Tuning a minibinder against an HxlR-family regulator

The target, a Streptomyces HxlR-family transcriptional regulator (possibly one domain of it): MLLAHGQAAVHRQDLETLDLVGDKWSMLVIGALAVGDARCSDLDTTIPAISRRMLTLTLKRLQRSGLVDRTAYAEVPPRVEYSLTGLGASLLSAIEPLAAWSAEQRTEIRRHQDAYDMSATRST

The starting minibinder, 67 residues long: PGLRPLIDSLPGILPDERRELLRAADRFVSAWFGLDTGDSDFPEALEALRDVVRVVRRVKAAIAARA

In silico complex, binder last:
């Protein structure tokens, strides 16, 4: 009951951001662009197993959210490059406390997982 | 394969900086792909991402300081 009202208000923006962090293709593209600006063909060779269609959809999603910029240079033939925005860089900075917490607590979390898995085996 | 072409595009990168960045980049790509196969987990992927970002920032700052 409480979740229906509060969930709708919080859900739209926060879940889109959380979905990005959980999306392998988005995070691989963002990490690659943190290294340097890239053409779509560079990203295609850099990220193994991504289809050109999936790469294009991923880049559009990231551009729509303001995490990546697309720049078209008026050359012959035209050259298009992608770059990480300030907002995209800030997402990487926002992830850092979670990564640090995960690294600090890894042994403790693993110990609980092992204990649970041992118990679950007995239940099956 | 991996982030090597992007790393090699960084002007003025030194051999030690390149090697360090390549190692961090390889761990990053491997960790995020390993999520699908179970070879890695999400905490490992986050750690690898944090590490490559920290190395990239340090190397880019060092390149800029030498310019």
């Amino acid at each position: 009951m409480l979740l229906a009202h509060g969930q709708a208000a919080v859900h739209r923006q926060d879940l889109e951001t959380l979905d990005l962090v959980g999306d392998k293709w988005s995070m691989l593209v963002i990490g690659a662009l943190a290294v340097g600006d890239a053409r779509c063909s560079d990203l295609d060779t850099t990220i193994p197993a991504i289809s050109r269609r999936m790469l294009t959809l991923t880049l559009k999603r990231l551009q729509r959210s303001g995490l990546v910029d697309r720049t078209a240079y008026a050359e012959v033939p035209p050259r298009v490059e992608y770059s990480l925005t300030g907002l995209g860089a800030s997402l990487l900075s926002a992830i850092e406390p979670l990564a640090a917490w995960s690294a600090e607590q890894r042994t403790e979390i693993r110990r609980h997982q092992d204990a649970y898995d041992m118990s679950a085996t007995r239940s099956t | 394969p991996g982030l090597r072409p992007l790393i090699d595009s960084l002007p003025g990168i030194l051999p030690d900086e390149r090697r360090e960045l390549l190692r961090a980049a390889d761990r990053f790509v491997s960790a995020w792909f390993g999520l699908d196969t179970g070879d890695s987990d999400f905490p490992e992927a986050l750690e690898a991402l944090r590490d490559v970002v920290r190395v990239v920032r340090r190397v880019k700052a060092a390149i800029a300081a030498r310019a």

The site is largely helical and nonpolar. The binder's first two helices meet a stretch of the target that includes K24, L28, G31, A32 and V35, while its third runs along the target from L92 to R106. All structures and outcomes here are model predictions, so experiments could tell a different story. Each variant is made from, and compared with, the best design so far, called the incumbent.

1. Q: What does F28L+L49I do to the binder? A: Predicted affinity falls sharply. In the incumbent, F28 in helix 2 rests on target L28 and G31, and L49 in helix 3 meets target L92 and I95. Both replacements are still hydrophobic, yet the variant cannot be placed reliably on the target, so there are no new contacts to interpret.

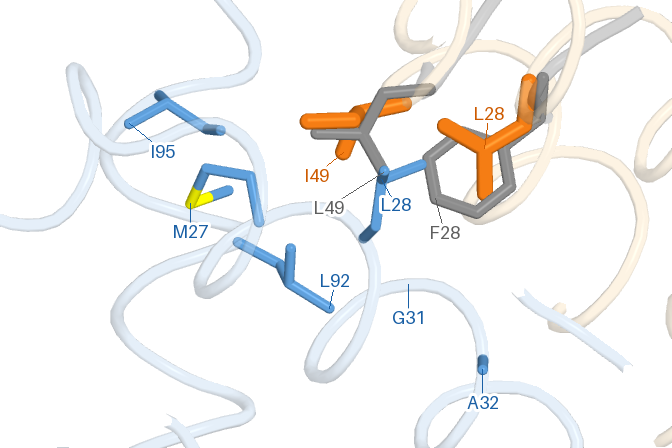
F28L+L49I near target L28, G31, L92 and I95, with old side chains in gray, new ones in orange and target residues in blue. Throughout, dashed lines are the polar contacts of just the one model drawn; some don't hold up in repeat predictions, and the text doesn't count them.

2. Q: How does L6F+L46F fare? A: It ranks far lower. Binder L6 in helix 1 normally touches target A32 and V35, and L46 in helix 3 touches target L98 and A99. With both enlarged to phenylalanine, no dependable binding arrangement emerges. Crowding is plausible, though it could arise at either position.

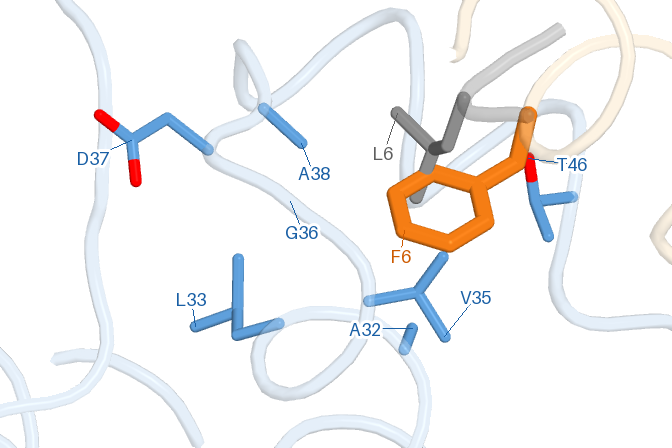
L6F beside target A32, V35 and T46.

3. Q: What about L6H+L49F? A: The modelled interface deteriorates badly, leaving the binder's position uncertain. A polar ring replaces the leucine facing target A32 and V35, and a bulky ring replaces the one facing target L92 and I95. Either could upset a close nonpolar fit.

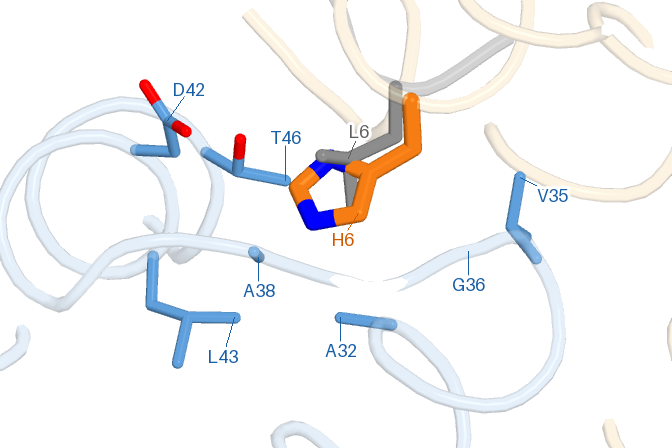
L6H among target A32, V35, D42 and L43.

4. Q: Does I7V change anything? A: It is predicted to be harmless but no help, and the starting design stays. Both isoleucine and valine at this helix 1 position only graze target V35. Elsewhere, hydrogen bonds from binder G2 to target T46 and from binder E47 to the target A103 backbone disappear without evident cost.

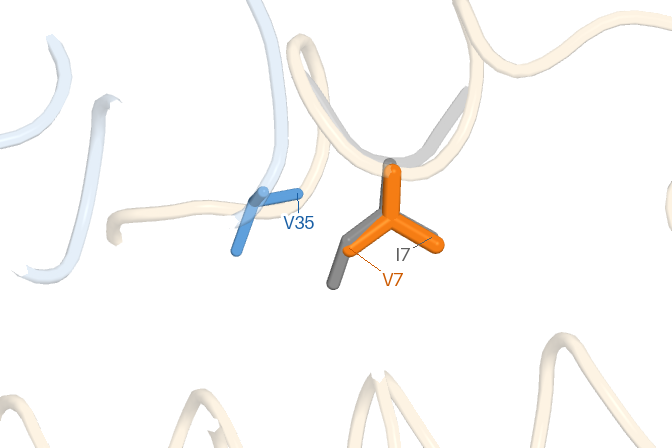
I7V next to target V35.

5. Q: Where does L49I+R54Y land? A: It comes out behind in the prediction. Isoleucine, which branches closer to the backbone than leucine, keeps target L92 but loses I95. Further along helix 3, R54 only brushes target E96, and tyrosine finds no lasting partner. Thinner packing at position 49 is a reasonable suspect, although the substitutions are not tested apart.

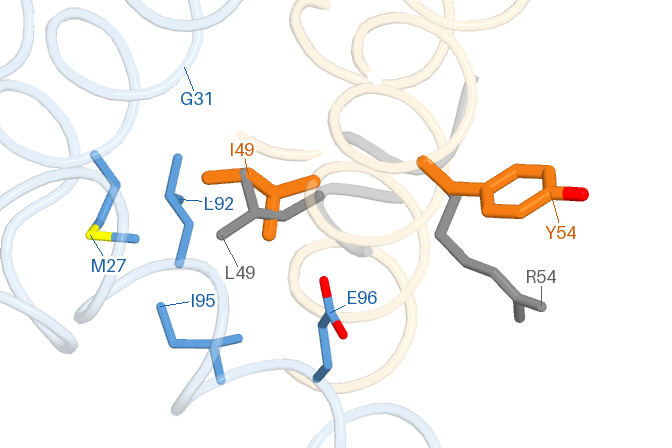
L49I+R54Y with target L92, I95 and E96.

6. Q: What follows from the charge reversal E47R? A: Predicted affinity falls steeply. E47 in helix 3 forms a salt bridge with target R106 and a hydrogen bond to the target A103 backbone. Arginine lies against target A99, S102, A103 and R106, but puts one positive charge beside another. Repulsion probably outweighs the wider contact.

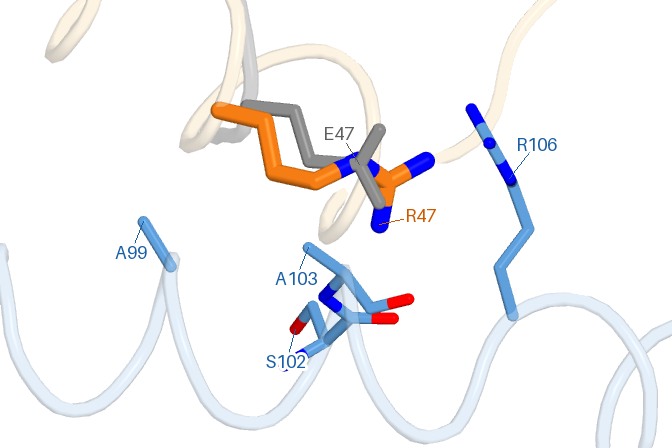
E47R facing target A99, S102, A103 and R106.

7. Q: How does F28M compare? A: It ranks much lower. Methionine touches target L28 and G31 just as phenylalanine does, so the contact partners do little to explain the drop. Glycine has no side chain and leaves a shallow patch on a helix, which a flat ring may cover better than a flexible chain.

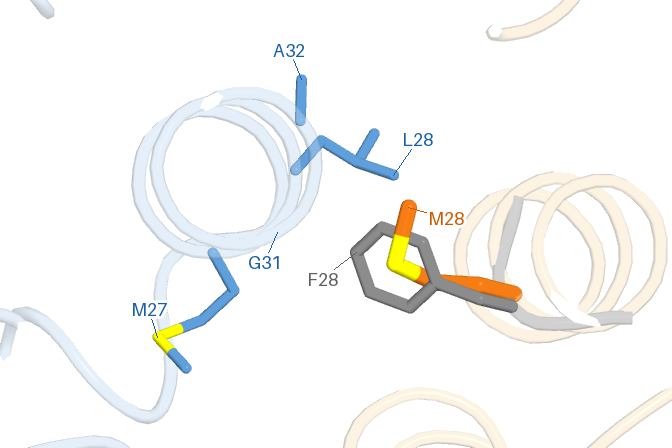
F28M over target M27, L28, G31 and A32.

8. Q: What happens with F33L? A: The modelled interface improves, and this variant becomes the incumbent. F33 in helix 2 leans on the small target residue A49, whereas leucine settles against target W25, L28 and P48. The smaller side chain appears to fit a hydrophobic nook that the rigid ring does not use.

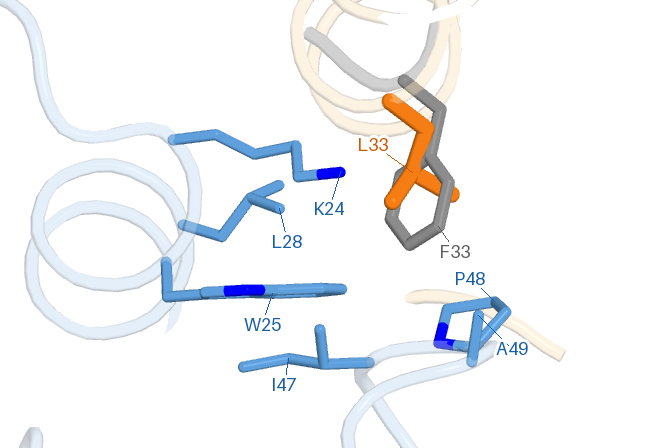
F33L amid target W25, L28, P48 and A49.

9. Q: What is the effect of F28Y+R54A? A: The pair is predicted to be very harmful. Tyrosine keeps the contacts with target L28 and G31 and adds hydrogen bonding to the target backbone at M27, L28 and G31. Alanine removes the salt bridge that R54 makes with target E96 in this incumbent. That loss, the cost of burying a hydroxyl, or both may be responsible.

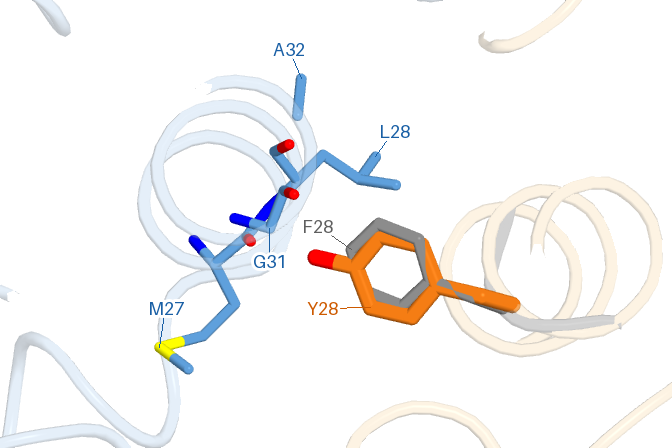
F28Y beside target M27, L28 and G31.

10. Q: And L46A+V56I? A: This variant comes out far behind in the prediction. Shortening L46 keeps target A99 but gives up L98, while isoleucine at 56, also in helix 3, adds target A34 to the existing V35 contact. Binder R50 and R54 also lose their hold on target A99 and E96, respectively. A gap at position 46 may loosen the helix, though V56I could contribute.

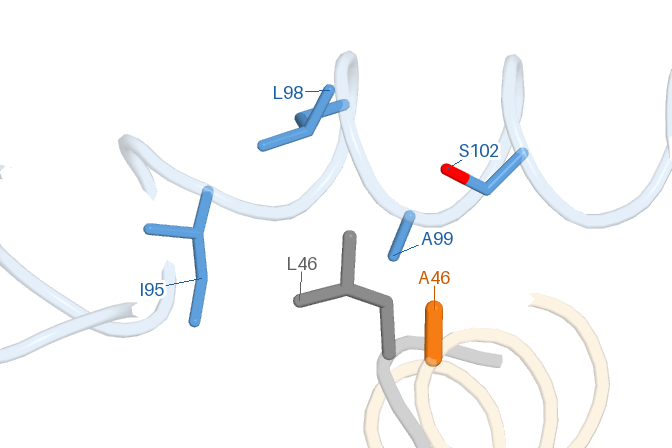
L46A near target I95, L98 and A99.

11. Q: What does W32T bring? A: Predicted affinity falls. Threonine in helix 2 reaches the same target residues as tryptophan, K24, M27 and L28, but offers much less nonpolar surface and presumably covers them less fully. Elsewhere, binder F28 picks up target M27, while binder L46 slips off target A99.

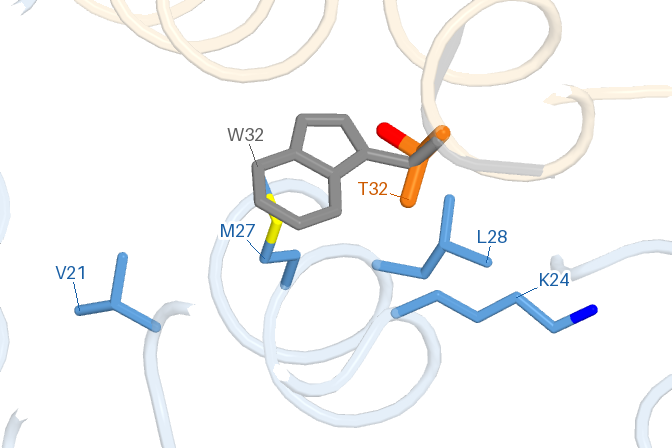
W32T with target K24, M27 and L28.

12. Q: How does L6M+L49H turn out? A: The modelled interface deteriorates severely. Methionine keeps target A32 and V35 and extends to the loop residues G36 and A38. Histidine keeps target L92 but trades I95 for M27. A polar ring in such greasy surroundings is a likely liability, although the methionine cannot be cleared.

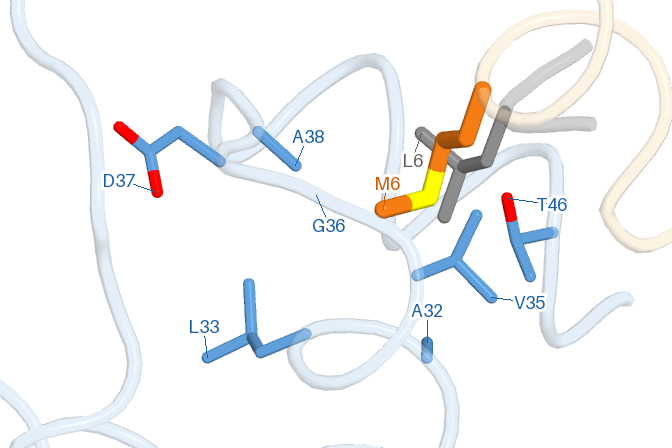
L6M alongside target A32, V35, G36 and A38.

13. Q: Where does F28H stand? A: It ranks lower. Histidine still sits on target L28 and G31, but binder L49 loses touch with target I95. Histidine is flat like phenylalanine, yet smaller and more polar, which suggests that ring shape alone does not satisfy this patch.

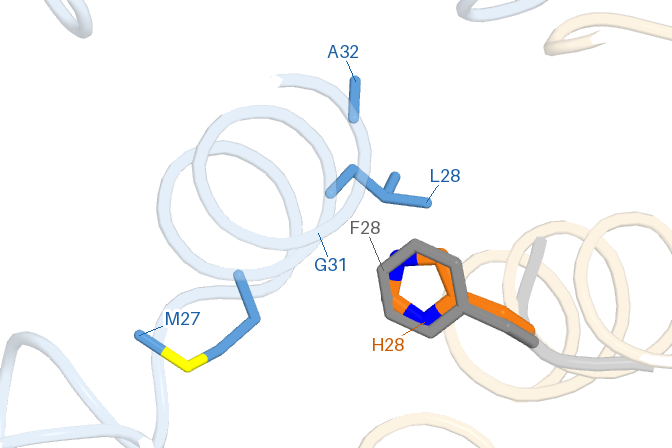
F28H against target M27, L28 and G31.

14. Q: What comes of P1K+V52H? A: Predicted affinity rises, and both substitutions join F33L in the incumbent. At the binder's N-terminus, proline and lysine alike only skim target T45. In helix 3, V52 has no stable target contact, whereas histidine reaches target G31 and hydrogen-bonds to its backbone, which glycine leaves accessible. That new link is the likelier cause, but no variant separates it from P1K.

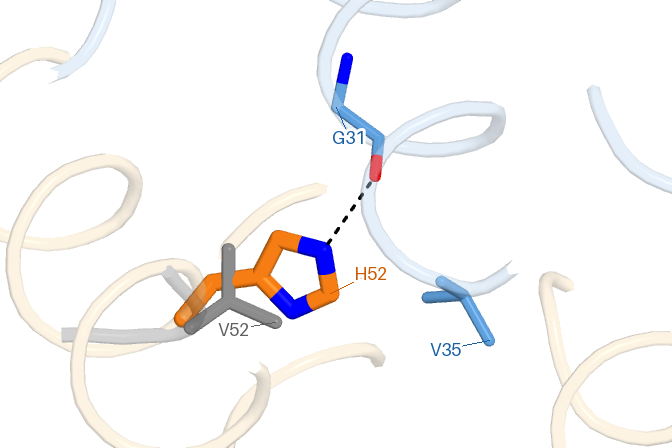
V52H near target G31 and V35.

15. Q: How does G2Q+R57H perform? A: Its rank is essentially unchanged, so it is not kept. Glutamine in the opening loop reaches target P48, where glycine only grazed target T46. In helix 3, histidine gives up the hydrogen bonds from R57 to target S93 and the A89 backbone. The effects may cancel, or both may be small.

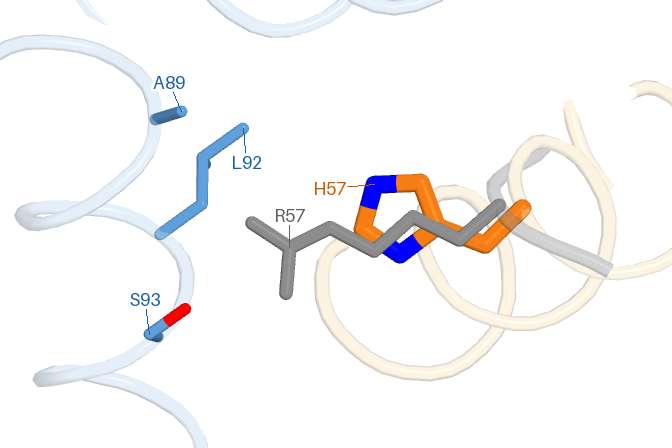
R57H with target A89, L92 and S93.

16. Q: What does L6Y do? A: It is predicted to be harmful. Leucine nestles among target A32, V35 and T46 in this incumbent. Tyrosine keeps only V35 of these, reaching instead to target A38, D42 and L43 and hydrogen-bonding to the L43 backbone. The new contacts apparently fail to repay the loss of leucine's compact fit.

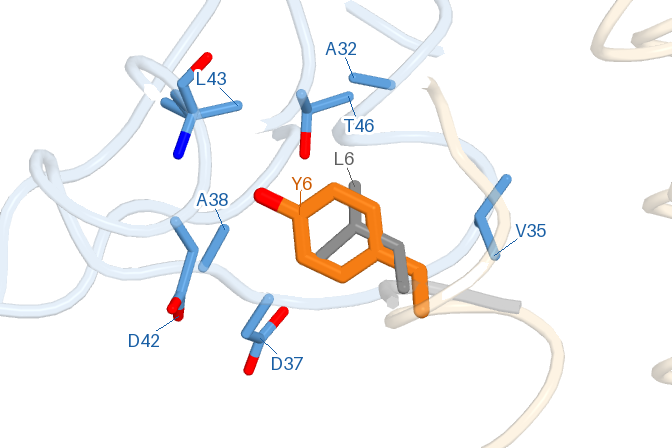
L6Y among target A32, V35, A38, D42 and L43.

17. Q: What about L10V? A: Predicted affinity holds level, and the incumbent stays. L10, in a binder loop, lies against target V35, which the shorter valine scarcely reaches. Binder K60 gains contact with that same residue and may make up the difference.

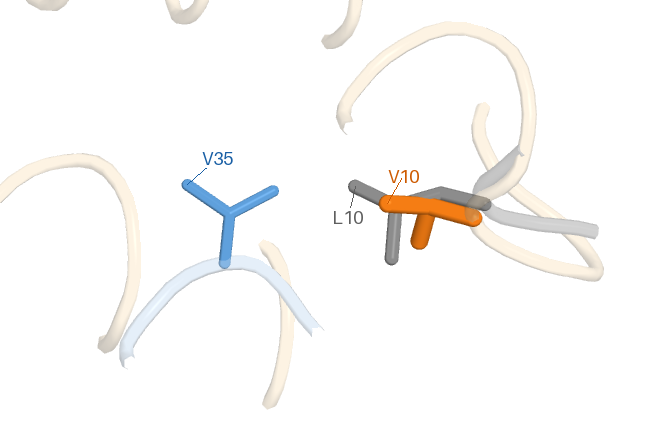
L10V beside target V35.

18. Q: How does R57M fare? A: It comes out about even in the prediction and is not adopted. Methionine makes no sustained target contact, so arginine's hydrogen bonds to target S93 and the A89 backbone are gone. They seem to add little, perhaps because water serves those groups equally well.

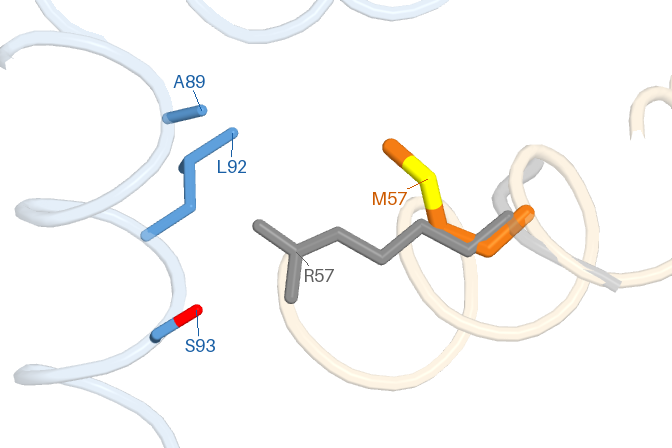
R57M near target A89, L92 and S93.

19. Q: What is the result of E47Q? A: The modelled interface is about as good as before, and E47 stays. Glutamine exchanges the target R106 salt bridge and A103 contact for a hydrogen bond to the target A99 backbone, while binder R50 gains target A100. Read alongside E47R, this suggests that avoiding a positive charge here matters more than keeping a negative one.

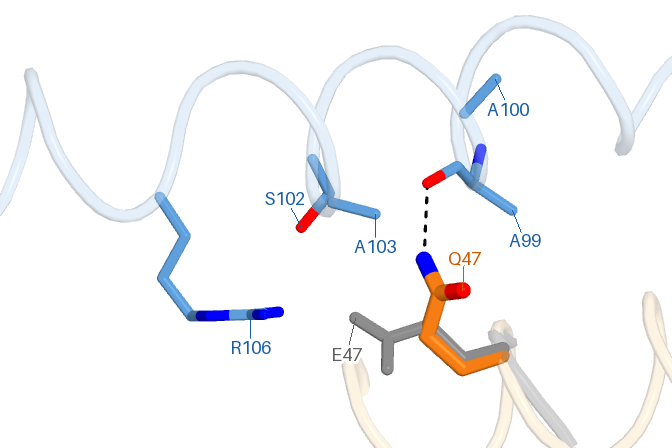
E47Q facing target A99, A103 and R106.

The best design overall carries P1K+F33L+V52H and ranks far higher than the start, with a confidently predicted interface.

Its sequence: KGLRPLIDSLPGILPDERRELLRAADRFVSAWLGLDTGDSDFPEALEALRDHVRVVRRVKAAIAARA

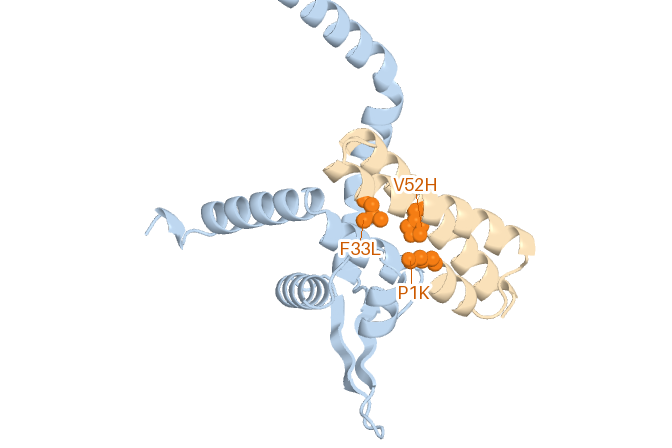
The whole final complex, with the target in pale blue, the binder in pale orange and the side chains from P1K+F33L+V52H as orange spheres.

So what does this target want from a binder? The predictions favor a closely fitted hydrophobic core. On binder helix 2, that means phenylalanine at 28 over target L28 and G31, a large side chain such as tryptophan at 32, and leucine at 33 against target W25, L28 and P48. They also favor leucine at binder position 6, by target A32 and V35, and at 46 and 49, along target L92 to A99, although the evidence for those last two comes only from paired substitutions.

Among polar residues, the favored design has histidine at binder position 52, bonded to the target G31 backbone and tested only together with P1K. Position 47 accepts glutamate or glutamine near target R106. Binder positions 7, 10 and 57 tolerate the replacements tried.

The predictions argue against a positive charge beside target R106, against trimming binder W32 or replacing F28, and against bulky or polar rings in place of binder L6, L46 or L49. Extra contacts and hydrogen bonds are no guarantee of higher predicted affinity, so seek them where they leave the nonpolar fit intact.